# A minibinder against a Fusobacteriaceae exonuclease

A loop tyrosine, surrounded by side chains from both binder helices, was the most distinctive residue of this site on an exonuclease from Fusobacteriaceae. Nothing was tested at the bench: all structures and effects on binding were computed.

Target sequence: MKLLYLDTETTGLTDNSAIVQIAGAIEIDNEVVEWFNIRCKPHNGADISESALKTIGFTVEELNKEQEPEEALKELEKIFSKYVDRYDKNDKLVMICHNYPFDFRMLYNFYNRLNNRFMGSFIDFKLNVCTLNLVKSLQVMGILPVLENNRLETWCKHFNVSLENAHDALEDIRATREVYKNIAKVLEKAK

Starting minibinder, 94 residues: GKKKITKKQLHEVLEQFEEKLFQEIDKLEEEEGKKKDWSGGKNEEGLNVNIEFEFEVDGEKYTIELSANIRSLEDIIDMMYEARSALEEIFEVQ

Computed backbone of the complex, before any changes:
Amino acid sequence: MKLLYLDTETTGLTDNSAIVQIAGAIEIDNEVVEWFNIRCKPHNGADISESALKTIGFTVEELNKEQEPEEALKELEKIFSKYVDRYDKNDKLVMICHNYPFDFRMLYNFYNRLNNRFMGSFIDFKLNVCTLNLVKSLQVMGILPVLENNRLETWCKHFNVSLENAHDALEDIRATREVYKNIAKVLEKAK
Amino acid sequence: GKKKITKKQLHEVLEQFEEKLFQEIDKLEEEEGKKKDWSGGKNEEGLNVNIEFEFEVDGEKYTIELSANIRSLEDIIDMMYEARSALEEIFEVQ
């Protein structure tokens, strides 16, 4: 199974919020074979929230110096094409995110705005892992403890996963992968 | 036996089919006067797409014909998989 750990940085939480960064890692046979961090400017007419910009640490001026969204998507699909035969229905990336519904929706809207109908050729729409939902489900089942909150940083502390640069998108991807691997170990032991 | 082609040749033909498929979808949307939102799930009526696709491999001409009612992004992608299957009935892919 080919795994895609993915995180988006956006200008807000609405359907017209812009993606300005797509970071991720591709794992095949338990090894990360690709790390990527792709930036782009907001799409024209995007909803831009000042609180969102403060959270992601960019000004609009800084973001407007980045490449166009079209070029960012080309770069992303060039990376995916190294590892996925887009014409093989059984050869797809399974997304893993700490908040999958959000990142999937943002990426899906990004593809649609660019009139690209082939997201599903690379990314499996039926299978995913949302580590946030996974830990909540396992807390209800009594398999994982209830913590102060379910933020990635909190679960990193619980599993002794370092997260020294919390504002580094690639560090967040590495941490998400480690947390997921630790959850998988907990589930294997509980069998 | 079937003529042998490389995976690269297969992909080149499928890229041409993909372009033809988008052209047909855009044409049909224009004829209906509405651009469909493929991202939000199945469309109520869909589009009836019929493609007669001519292509060339190693100087030889071939044709495949595909038809589908397209209601969603999944149906569009499925038509690409049907095209691959049709090519694999003609060619042995190495």

That tyrosine, target Y87, lay among charged residues, including D85 and R86. A second target patch centred on R117 and F118. In each round, a script made substitutions in the working design, meaning the best so far, and the result was compared with it.

## The patch around target R117

Round 1 made L73->V and M80->Y in binder helix 2, where L73 rested against target Y108 and R117, and M80 against target Y87. The result was a poorer predicted binder and was dropped. Y80 reached target F118 as well as Y87, and binder E74 met target F125, but V73 lost Y108, and binder D26 and E29 lost their salt bridges to R117. Either size change may have shifted how the helices sat on this patch.

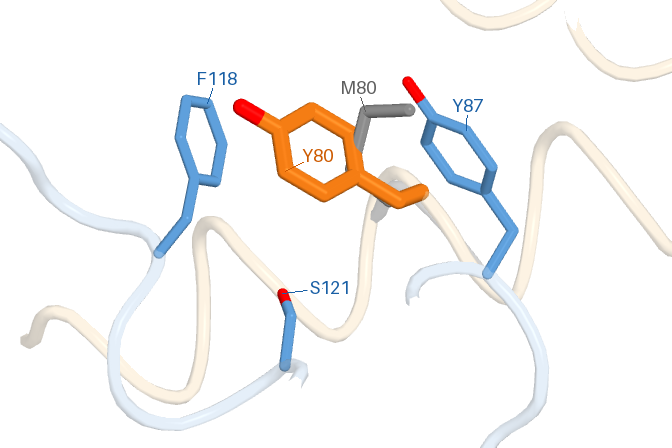
M80->Y near target Y87, F118 and S121, with the old side chain gray, the new one orange and target residues blue. In every panel, a dashed line is a polar contact in that particular model; the description keeps to bonds found in a majority of the models.

Round 2 replaced two helix 1 aromatics that lay against target R117, through F22->N and W38->A. This gave a better predicted binder, which became the working design. N22 hydrogen-bonded to R117 and binder I25 settled against it, while A38 made no lasting contact. Binder S39 lost its hold on target Y108, and binder H11 its packing against target D85. The arginine may have preferred a polar partner to two bulky rings, though neither substitution was tested alone.

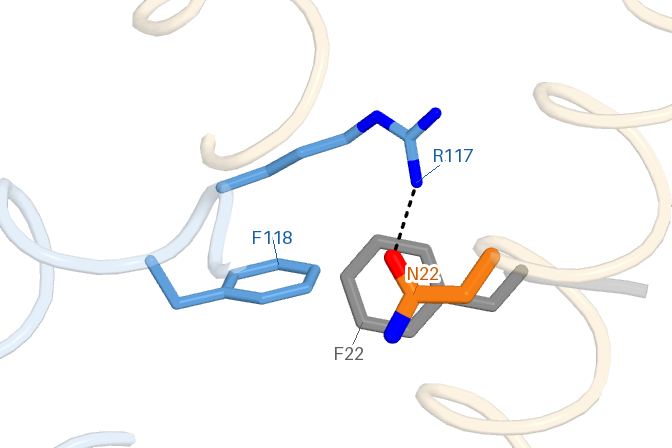
F22->N beside target R117 and F118.

## The target's D85–Y87 loop and the surface near G120

Round 3 combined E18->Y in helix 1 with R84->Y in helix 2. On the target, E18 had formed a salt bridge with R86, hydrogen-bonded to Y87 and touched F118. R84 had paired with D85, lain against Y87 and hydrogen-bonded to its backbone. The variant was a far poorer predicted binder. Y18 kept only the F118 contact and Y84 only the Y87 packing, while binder E15 and I77 came away from target Y87 and F118, respectively. Removing two charge pairs and two hydrogen bonds at once was the likely cause.

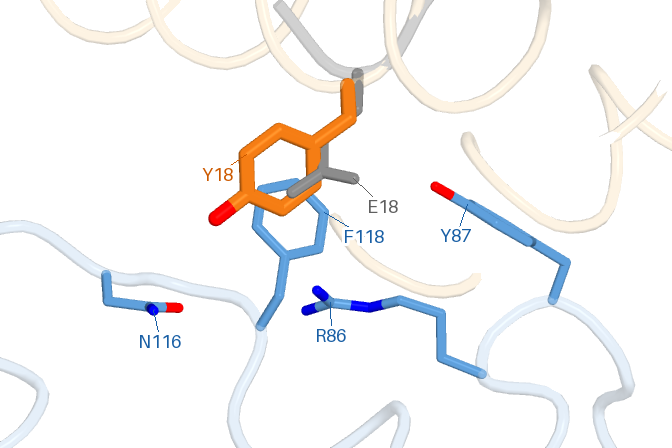
E18->Y among target R86, Y87, N116 and F118.

In round 4, K27->R changed a helix 1 residue with no stable target contact, and I77->V shortened a helix 2 residue lying on target F118 and G120. Predicted binding stayed about level, so neither was kept. R27 remained off the target, and V77 held both contacts and added target S121. Binder E74 and Y81 gained packing against target F125 and K92, respectively. Valine, also branched and nonpolar, seemed an adequate substitute.

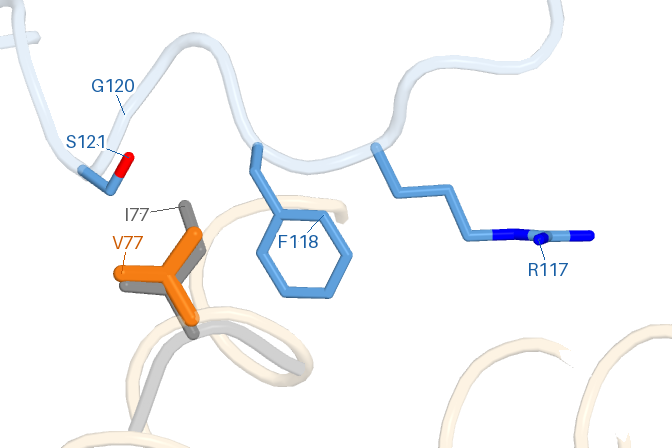
I77->V with target R117, F118, G120 and S121.

Round 5 paired I25->V, at a helix 1 contact with target R117, with R84->F, at the arginine that held target D85 and Y87. A poorer predicted binder resulted. V25 still touched R117, but F84 only grazed Y87, and binder E15 slipped off that ring. As in round 3, an aromatic apparently could not replace the arginine's charge and hydrogen bonding.

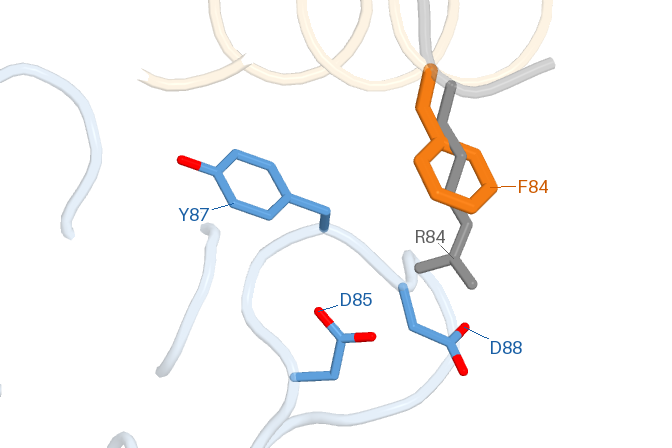
R84->F near target D85, Y87 and D88.

Round 6 tried N22->S and I77->V. N22 had hydrogen-bonded to target R117, and I77 had covered target F118 and G120. The variant was a comparable predicted binder and was set aside. S22 preserved the hydrogen bond, suggesting that either small polar residue could serve. V77 again added target S121, and binder E74 again met target F125.

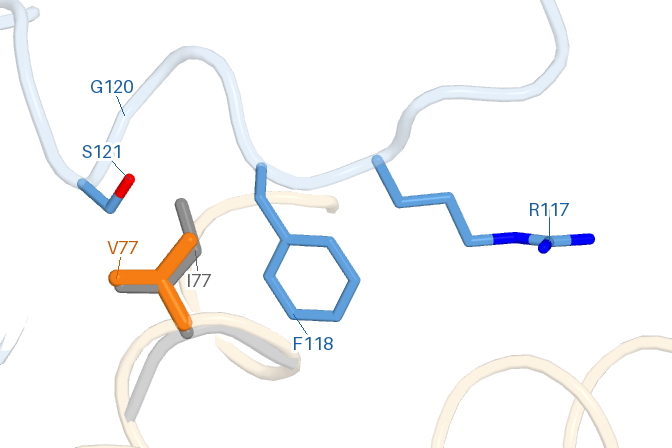
I77->V against target F118, G120 and S121.

## Around the target's aromatics Y87, F118 and F125

Round 7 made E74->R and I76->L in helix 2. E74 had only brushed target F125 and K126, whereas I76 sat against target R117 and F118. The design was neither a better nor a poorer predicted binder, and was not adopted. L76 kept both contacts, R74 came near the like charge of K126, and binder E15 lost target Y87. Any repulsion may have been weak at this loosely contacted edge.

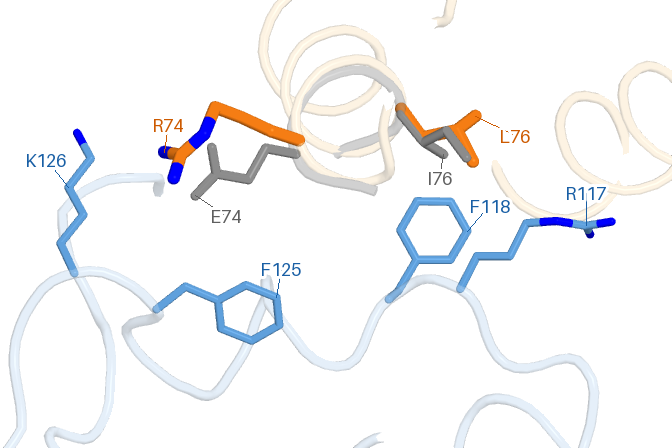
I76->L and E74->R with target R117, F118, F125 and K126.

Round 8 changed two helix 1 acids through E18->F and D26->G. E18 had engaged target R86, Y87 and F118, and D26 had paired with target R117. This made a poorer predicted binder. F18 lay against R86 and F118 without the salt bridge or hydrogen bond, G26 made no lasting contact, and binder E15 left Y87. The lost polar bonds probably mattered, and glycine may also have loosened the helix.

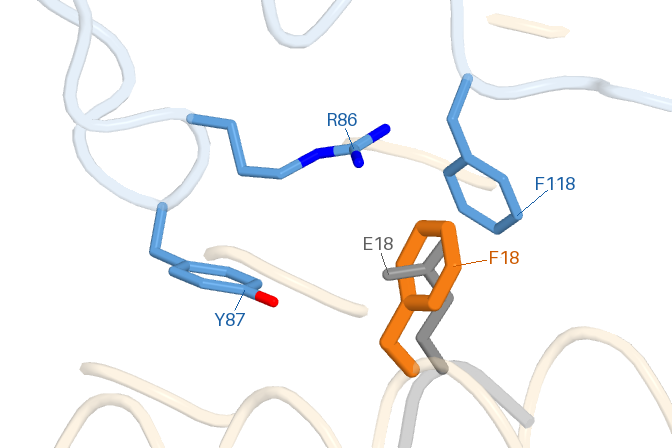
E18->F beside target R86, Y87 and F118.

In round 9, L14->V altered a helix 1 contact with target Y87, and I76->T a helix 2 contact with target R117 and F118. The pair yielded a poorer predicted binder. Both new residues kept their partners, binder D26 gained a hydrogen bond to target N115, and binder E15 lost Y87, as it had without evident cost in round 7. These contacts did not explain the decline, though smaller side chains may have fitted less snugly.

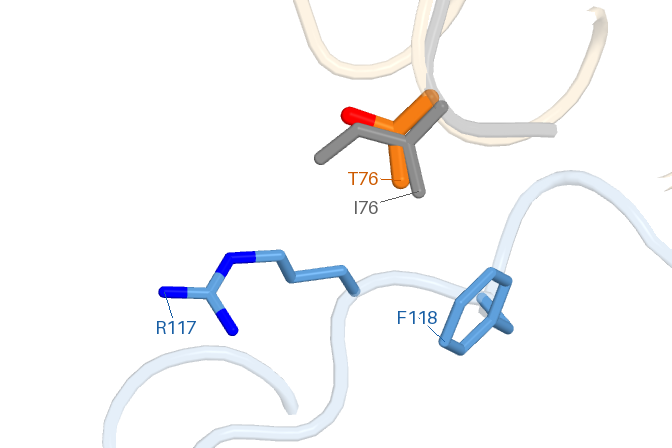
I76->T next to target R117 and F118.

Round 10 introduced M80->I and Y81->F in helix 2. M80 had touched target Y87 and F118, while Y81 lay along target Y87, D88 and K89 and hydrogen-bonded to K92. The outcome was a poorer predicted binder, leaving the round 2 design in place. The packing partners remained, but F81, lacking a hydroxyl, could only rest against K92. That lost bond, or the exchange of flexible methionine for branched isoleucine, could have been responsible.

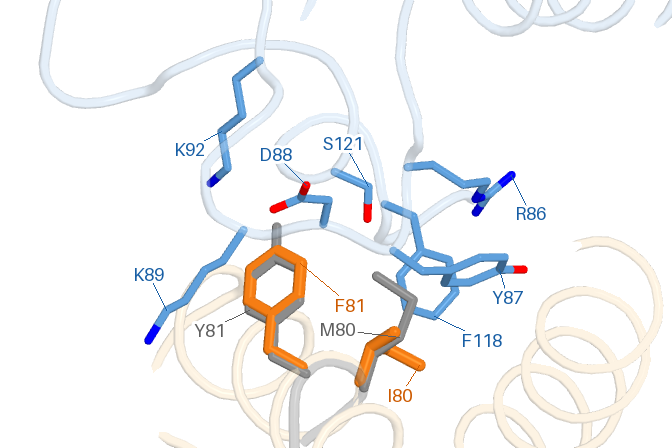
Y81->F and M80->I with target Y87, D88, K89, K92 and F118.

Round 11 brought together E15->D, where the helix 1 glutamate leaned on target Y87, and I77->V, over target F118 and G120. The variant was a better predicted binder, and both substitutions entered the working design. D15 now hydrogen-bonded to Y87, V77 kept both partners, and binder E74 and Y81 gained packing against target F125 and K92, respectively. Since I77->V had appeared in two neutral rounds, the new hydrogen bond was a plausible explanation, although E15->D was never tried alone.

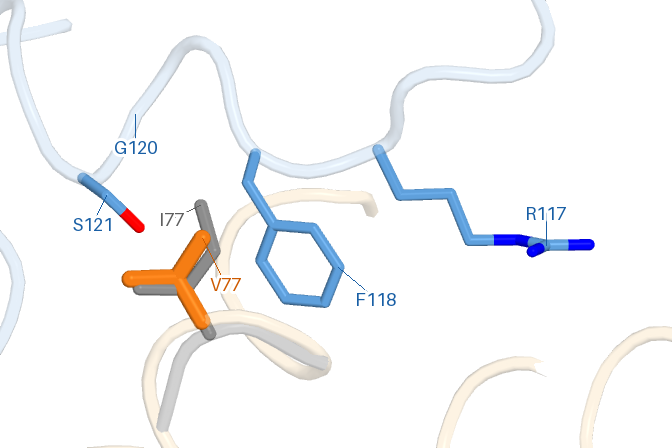
I77->V alongside target R117, F118, G120 and S121.

## The binder's outer surface and the charged rim

Round 12 made Q16->E in helix 1 and E82->D in helix 2, at positions without steady target contact. Predicted binding was essentially unchanged, and the working design stood. Neither new residue engaged the target, which probably explained the result.

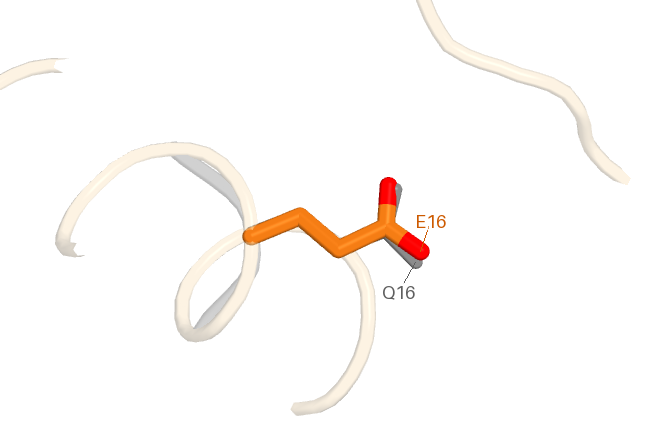
Q16->E, with no target residue near enough to draw.

Round 13 joined E82->D, away from the interface, to D26->N, at a helix 1 salt bridge with target R117. It produced a similar predicted binder, which was not retained. D82 stayed clear of the target, and N26 hydrogen-bonded to R117. A neutral partner seemed sufficient, perhaps because binder E29 still supplied a negative charge.

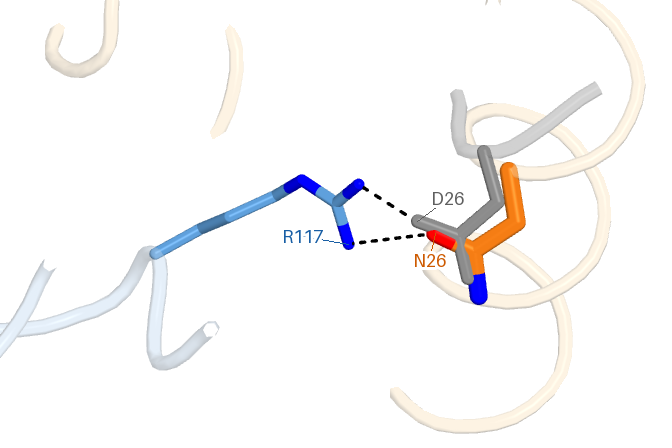
D26->N beside target R117.

Round 14 tested K36->I in helix 1 and N50->T in strand 1, where neither original residue held the target. As a predicted binder, the variant roughly matched the working design and did not replace it. Binder V77 picked up target S121, but both new side chains stayed out of contact and presumably had little influence.

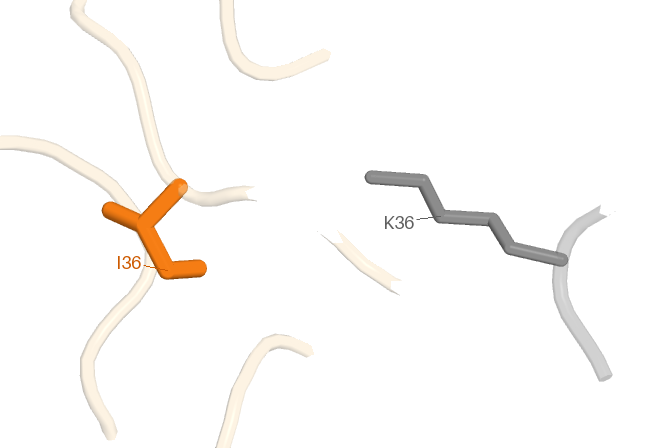
K36->I, with the old binder laid onto the new pose and no target residue near enough to draw.

Round 15 made K7->A in helix 1 and Y81->D in helix 2. K7 had formed a salt bridge with target D85, and Y81 had spanned target Y87, D88, K89 and K92. The result, a far poorer predicted binder, was discarded. A7 lost D85, D81 retained only K89, now through a salt bridge, and binder V77 left target F118. One new charge pair apparently could not offset losing another along with the tyrosine's broad packing and hydrogen bond.

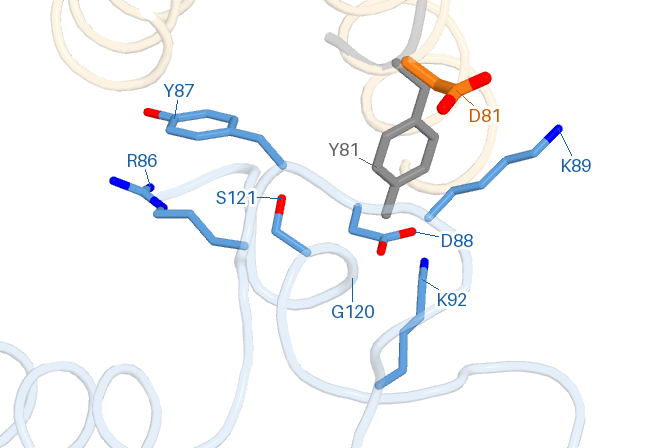
Y81->D near target Y87, D88, K89 and K92.

## The whole interface

The best design came from round 11 and carried E15->D, F22->N, W38->A and I77->V. It was a far better predicted binder than the start, with a confidently modelled interface.

Final sequence: GKKKITKKQLHEVLDQFEEKLNQEIDKLEEEEGKKKDASGGKNEEGLNVNIEFEFEVDGEKYTIELSANIRSLEDIVDMMYEARSALEEIFEVQ

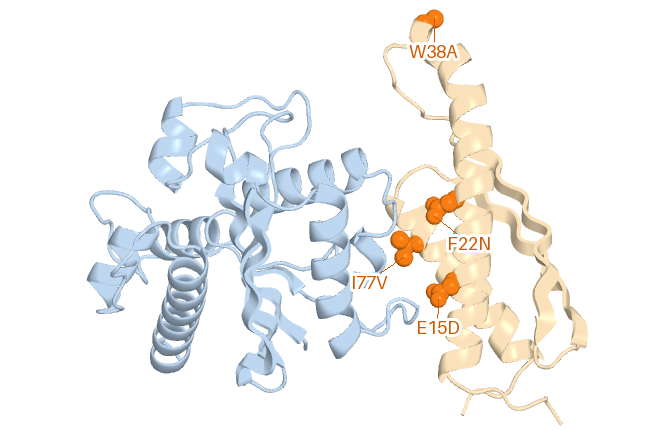
The final complex, with the target pale blue, the binder pale orange and side chains that differ from the start as orange spheres.

The predictions favored enclosing target Y87 with both packing and polar bonds. Binder H11, L14, M80 and Y81 supplied packing, the acids D15 and E18 hydrogen-bonded to it, and R84 bound its backbone. Nearby, binder K7 and R84 paired with target D85, binder E18 with target R86, and the hydroxyl of binder Y81 with target K92.

Around target R117 and F118, they favored a small polar residue at binder position 22 and aspartate or asparagine at 26, alongside E29. Aliphatic side chains at binder positions 25, 73, 76 and 77 completed the patch, and the tryptophan at 38 was dispensable.

Although every substitution was judged in a pair, the predictions argued against aromatics at binder positions 18 and 84, and against replacing M80 or Y81. Shortening binder K7, L14, L73 or I76 also accompanied poorer predicted binding, while substitutions outside the interface offered no evident gain.